# A minibinder for a nucleoside 2-deoxyribosyltransferase

The target, nucleoside 2-deoxyribosyltransferase from Hansschlegelia: MKAYLAGPEVFLPDAAAIGREKKEICRTYGLEGLYPVDDSEPGEGSEAAQRIFAANDALIRSCDLVIANLTPFRSVSADVGTAFEVGMAFALGKSVFGYSNEPALLVDRVAQDGMLVEDFGGFDNLMLTQAVTGFVSSPNGRPLPLGDLAVFEACVAMAAQALGDLTQSQRRMAL

The starting design, a 71-residue minibinder: SLEELKEFAIKLAELLEKLGYPNKKSSVEEEDGSKYIVFTDDDDDDDDDDYELRIQIDENGEIVKIIYMYR

The site combined an exposed strand of the target with a neighbouring helix. The binder's fourth strand paired with it through backbone hydrogen bonds from Ile66 and Tyr68 to target Thr133, Phe135 and Ser137. Binder Phe8, Leu12, Leu15 and Leu19, on the first helix, lay along the target helix from Glu153 to Asp165. Throughout, residues numbered above 100 belong to the target, and the rest to the binder.

All structures and changes in binding described here were computed, not measured. Each round added mutations to the best design so far, called the template, and was compared with it.

## The binder's loops

Round 1 introduced p.Tyr21Lys, p.Pro22Thr and p.Ile67Leu, and the prediction was looser binding. Tyr21 had rested against target Val136, Pro139 and Ala154 while hydrogen bonding to the Ser137 backbone, and Ile67 had lain on Phe135. Pro22 had no consistent contact. The variant could not be placed reliably, but replacing a ring with a flexible, charged chain in that nonpolar pocket was a plausible cause. The template stayed.

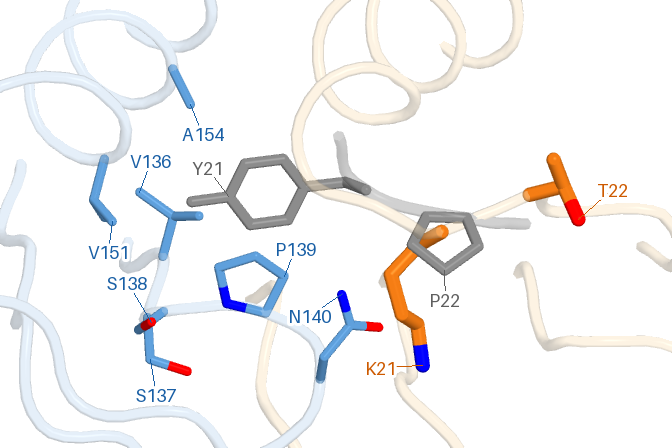
Mutations p.Tyr21Lys and p.Pro22Thr near target Val136, Ser137, Pro139 and Ala154, with old side chains gray, new ones orange and target residues blue. Each close-up shows one of several predicted models, with close polar atoms joined by dashes; the discussion ignores those that don't recur across predictions.

Upon p.Gly20Phe and p.Glu62Trp in round 2, the complex was predicted to form less readily. Gly20 had grazed target Pro139 and Asn140, and Glu62 had touched Ser169. No dependable bound structure emerged, and both mutations were dropped. Glycine permits backbone turns that phenylalanine resists, so loop strain was one possibility.

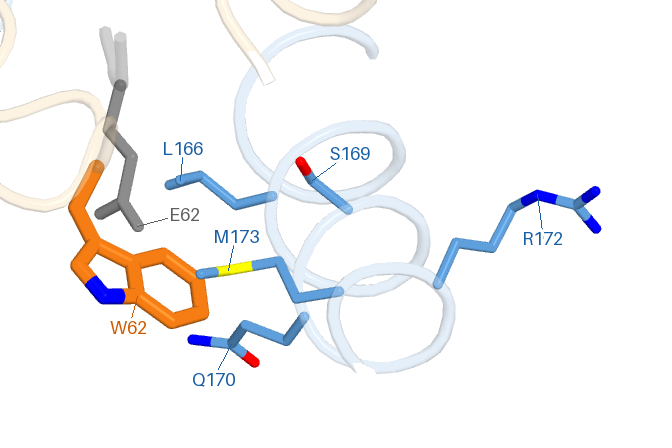
Mutation p.Glu62Trp beside target Leu166, Ser169 and Arg172.

## The end of the pairing strand and the first helix

Predicted binding with p.Asp43Glu and p.Tyr70Lys improved in round 3, and this became the template. Position 43 had no lasting target contact in either form. Lys70, like the tyrosine, only brushed target Pro103 and Leu105, though it also reached Ser137, while binder Tyr51 gained contact with Ser138. These small shifts did not clearly explain the gain.

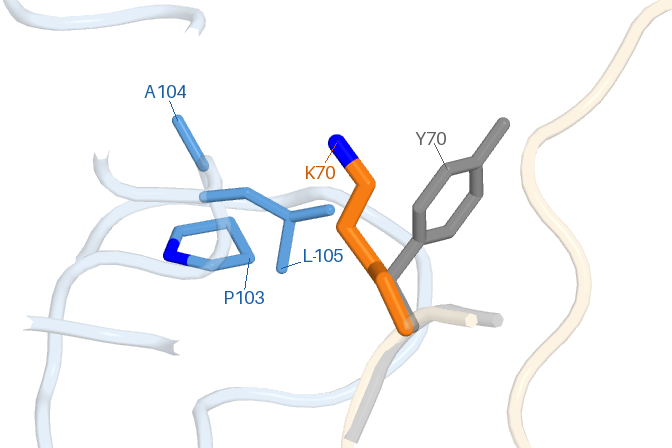
Mutation p.Tyr70Lys near target Pro103, Ala104 and Leu105.

When round 4 introduced p.Lys11Asn, p.Asp58Asn and p.Met69Gln, modelled binding held steady. Met69 had packed against target Gly122, Phe123 and Phe135. Gln69 kept Phe135, met Leu105 and hydrogen bonded to the Gly121 backbone, exchanging some nonpolar contact for a polar one. Position 11 still skimmed Gln161, and position 58 stayed clear of the target. Nothing was carried forward.

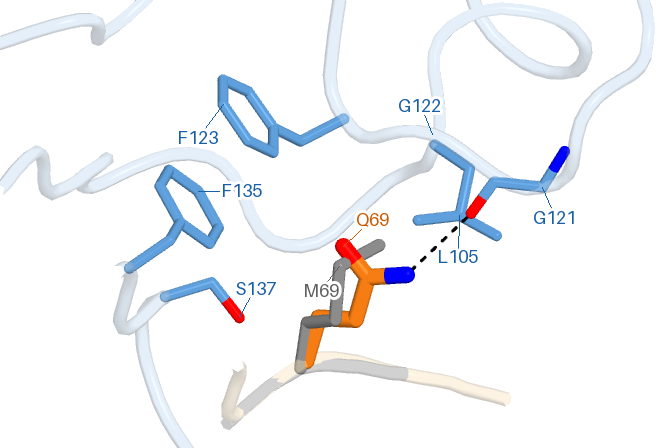
Mutation p.Met69Gln among target Leu105, Gly121, Phe123 and Phe135.

Upon p.Lys11Asn and p.Pro22Ile in round 5, the complex was expected to form far less readily. Lys11 and Pro22 had only grazed target Gln161 and Asn140, respectively, yet the variant had no reliable placement and was discarded. Because Asn11 had been tolerated in round 4, suspicion fell on losing the proline, which may have held the loop carrying Tyr21 in shape.

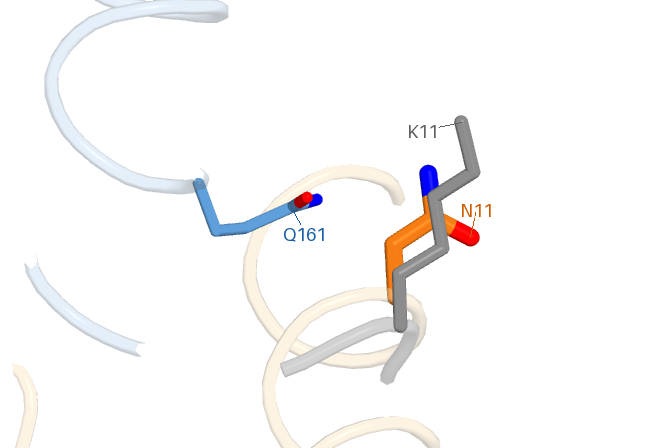
Mutation p.Lys11Asn beside target Gln161.

Computed binding with p.Glu14Lys, p.Glu52Val and p.Met69Gln improved greatly in round 6, giving a new template. Gln69 again traded target Gly122 and Phe123 for Leu105 and the Gly121 hydrogen bond. Binder Leu16 gained Ala154, Tyr68 gained Pro139, and Tyr51 moved to Pro103, giving up Pro139 and its hydrogen bond and packing with Ser138.

Positions 14 and 52 made no consistent target contact. Since Gln69 had brought no net gain in round 4, they may have helped indirectly: valine suits a strand, and both mutations removed negative charge from an acidic binder.

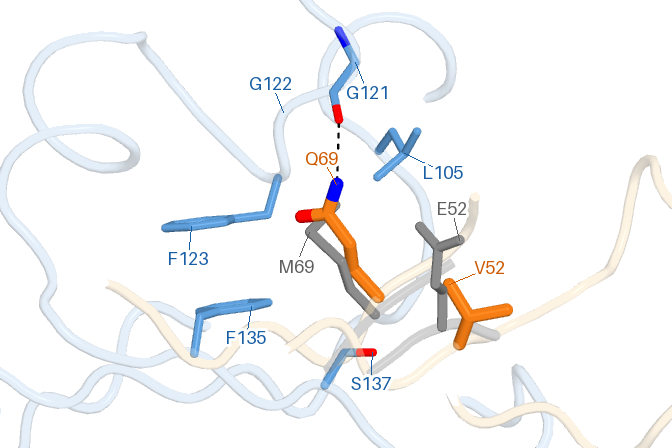
Mutations p.Met69Gln and p.Glu52Val, with target Leu105, Gly121, Phe123 and Phe135.

## Along the pairing strand

Introducing p.Val64Ala and p.Lys65His in round 7 gave looser predicted binding. Lys65 had hydrogen bonded to the backbones of target Thr129, Gln130 and Val132, as suits an amine facing the carbonyls at a helix end. The shorter His65 kept only the Val132 bond and leaned on Gln130. Position 64 remained marginal, while binder Lys11, Leu16 and Leu19 lost contacts with the target helix. The template was retained.

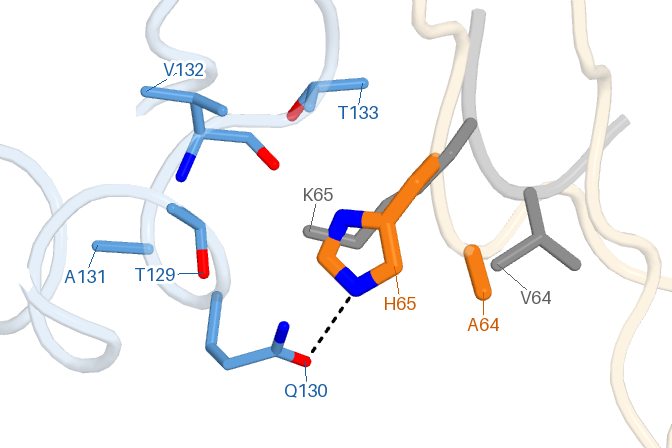
Mutations p.Lys65His and p.Val64Ala beside target Thr129, Gln130, Val132 and Thr133.

Upon p.Leu12His, p.Tyr68Phe and p.Gln69Ile in round 8, the modelled complex formed far less readily. Leu12 had contacted target Met158 and Gln161, and Tyr68 had paired with the target strand while covering Val136, Ser137 and Pro139. With no trustworthy structure, blame could not be assigned. Still, histidine put a polar ring beside Met158, and isoleucine could not make the side-chain bond to Gly121. None was kept.

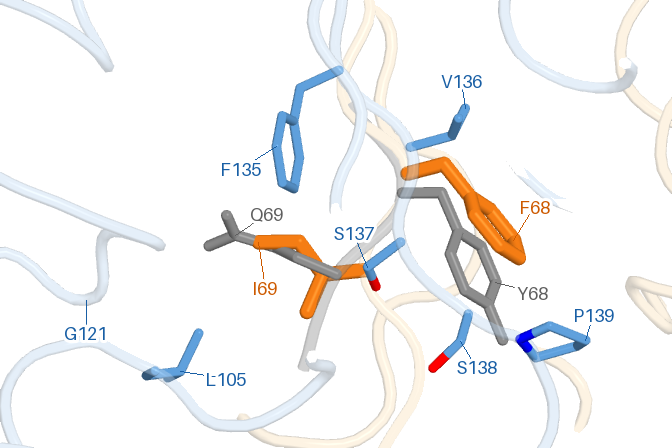
Mutations p.Tyr68Phe and p.Gln69Ile near target Gly121, Phe135, Val136 and Pro139.

Predicted binding with p.Leu5Ala and p.Lys70Tyr worsened sharply in round 9. In this template, Lys70 lay on target Leu105 and formed a salt bridge with Asp108, whereas the restored tyrosine merely brushed Pro103, Ser137 and Gly141. Binder Tyr21 lost its Ser137 hydrogen bond, and Tyr51 left Pro103 and Gly141. Together with round 3, this suggested a preference for lysine, although Ala5, away from the target, might have loosened the binder's fold. The template stayed.

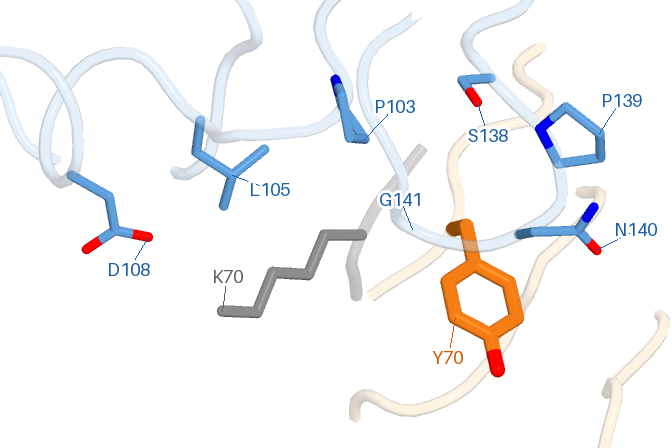
Mutation p.Lys70Tyr near target Pro103, Leu105 and Asp108.

## Helix, loop and strand contacts

When round 10 introduced p.Lys11Asn and p.Asn23Phe, the result was tighter predicted binding, and both entered the template. Asn11 touched target Gln161 more lightly than lysine had, position 23 made no consistent contact before or after, and binder Tyr68 lost Pro139. The contacts did not account for the improvement.

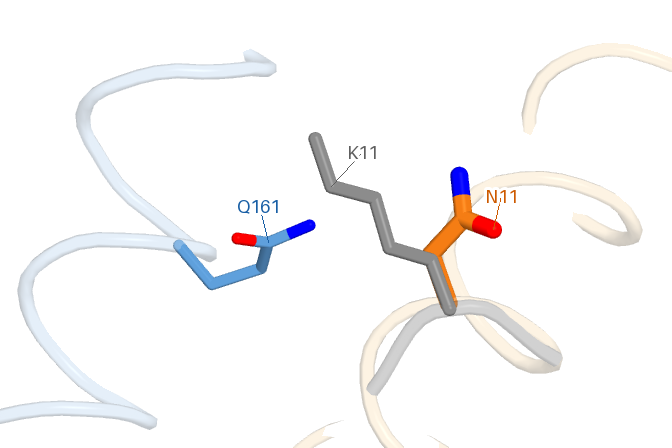
Mutation p.Lys11Asn next to target Gln161.

Upon p.Lys65Tyr and p.Gln69Phe in round 11, the complex was predicted to form much less readily, and the pair was dropped. The variant could not be positioned with confidence. Aromatic rings had replaced two flexible side chains that donated hydrogen bonds to the target backbone, around Thr129 and at Gly121, so lost bonds and crowding were both plausible.

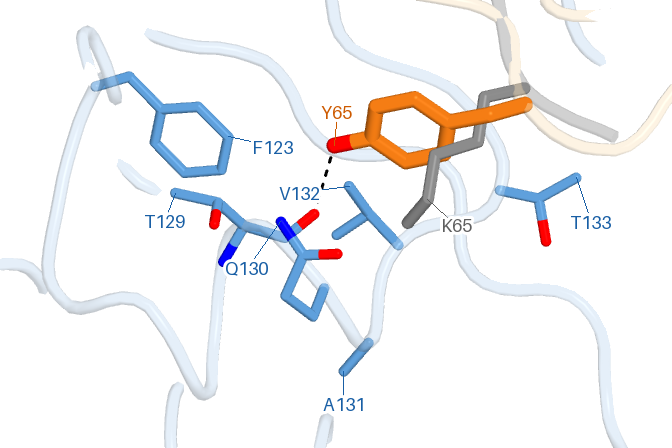
Mutation p.Lys65Tyr beside target Phe123, Thr129, Gln130 and Val132.

Modelled binding with p.Tyr21Leu and p.Lys25Tyr worsened greatly in round 12. Leu21 retained only target Pro139, losing Val136, Ala154 and the Ser137 hydrogen bond, while position 25 stayed off the interface. Binder Tyr51 swung from Pro103 back to Ser138 and Pro139, Pro22 left Asn140, and Ile67 left Gly134. As round 1 had hinted, this pocket seemed to need tyrosine's reach and hydroxyl. The template was unchanged.

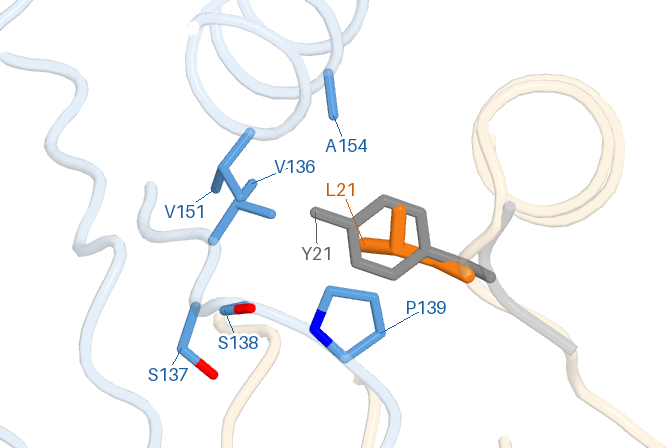
Mutation p.Tyr21Leu among target Val136, Ser137, Pro139 and Ala154.

Introducing p.Ser27Thr and p.Gly61Asp in round 13 left predicted binding steady. Neither the strand position nor the loop position engaged the target before or after, which fitted the outcome. Neither mutation was adopted.

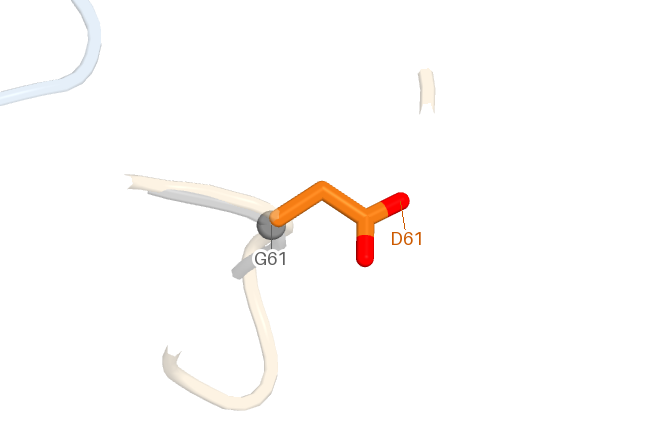
Mutation p.Gly61Asp, with no target residue close enough to draw.

Upon p.Leu12Phe and p.Lys65Tyr in round 14, the computed complex formed far less readily. Phe12 kept target Met158 and added Gln161. Tyr65 packed against Val132 and Thr133 but, of lysine's backbone hydrogen bonds, preserved only the one to Thr129, and binder Ile67 lost Gly134. Extra packing apparently could not replace the amine, though Phe12 may have shared the cost. Both were discarded.

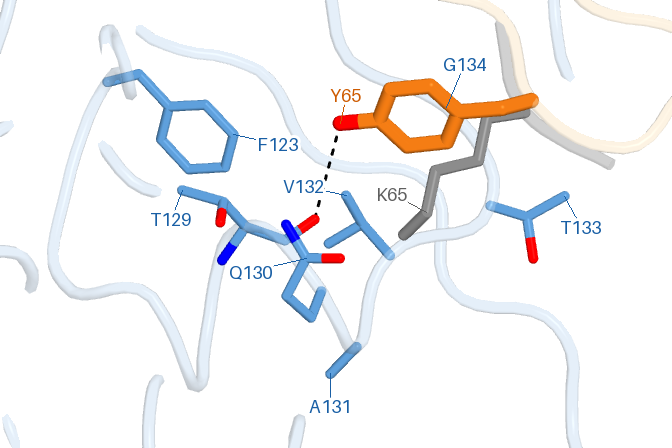
Mutation p.Lys65Tyr alongside target Thr129, Gln130, Val132 and Thr133.

## The target's C-terminal end

Predicted binding with p.Gln56Arg and p.Glu62Arg held in round 15. Neither original residue had a lasting contact in this template. Arg56 gained none, and Arg62 only grazed target Arg172 and Met173, suggesting that charge mattered little here. The template stayed.

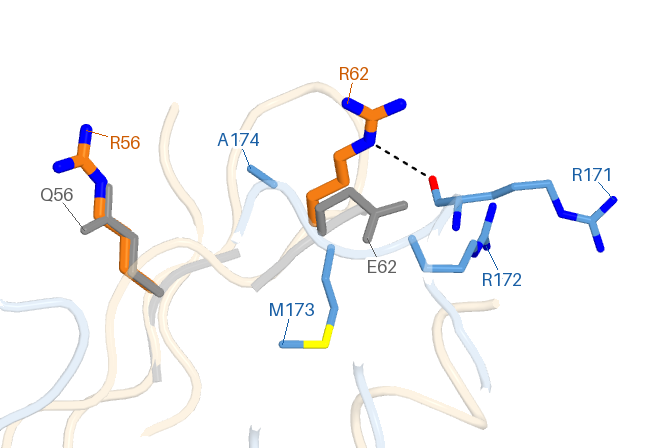
Mutations p.Glu62Arg and p.Gln56Arg, with target Arg171, Arg172 and Met173.

When round 16 introduced p.Glu4Asp and p.Ile63Val, expected binding was again steady. Position 4 remained away from the target, and position 63 exchanged target Leu166 for Leu175, one nonpolar contact for another. Neither mutation was kept.

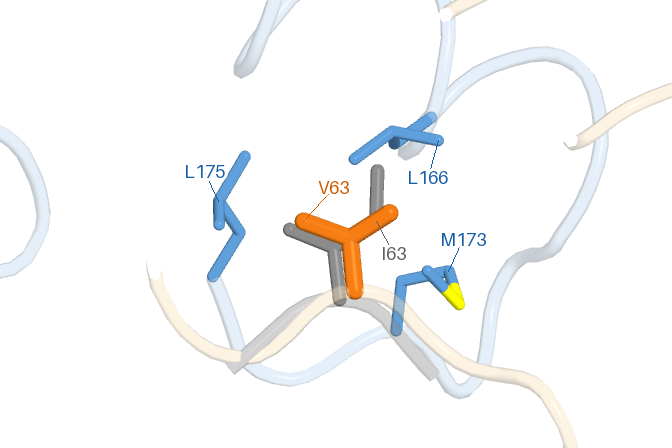
Mutation p.Ile63Val near target Leu166, Met173 and Leu175.

## What this target wants

The best design was the template from round 10, with a confidently modelled interface and far better predicted binding than the start. It carried p.Lys11Asn, p.Glu14Lys, p.Asn23Phe, p.Asp43Glu, p.Glu52Val, p.Met69Gln and p.Tyr70Lys.

Its sequence: SLEELKEFAINLAKLLEKLGYPFKKSSVEEEDGSKYIVFTDDEDDDDDDDYVLRIQIDENGEIVKIIYQKR

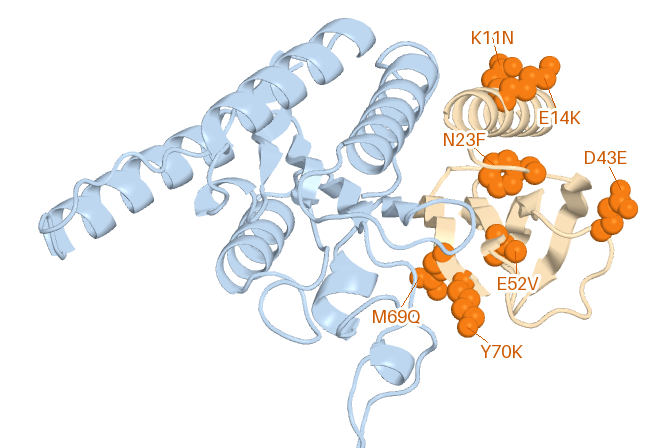
The whole final complex, with the target pale blue, the binder pale orange and side chains that differ from the start as orange spheres.

The predictions favored a binder strand paired with target Thr133 to Ser137 through Ile66 and Tyr68, with Ile67 resting on Phe135. Around it, they favored lysine at 65 for the backbone of Thr129, Gln130 and Val132, glutamine at 69 to reach Gly121, and lysine at 70 against Leu105. That lysine's salt bridge to Asp108 did not persist in the best design. Nonpolar Phe8, Leu12, Leu15, Leu16 and Leu19 covered the target helix, while Tyr21, followed by Pro22, filled the pocket between Val136, Pro139 and Ala154.

Because mutations always came in groups, each preference remained an inference, and residues outside the interface may have contributed. The changes to avoid, on these predictions, were rings at 65 or 70, nonpolar replacements for Gln69, substitutions of Leu12, and alterations to the loop formed by Gly20, Tyr21 and Pro22.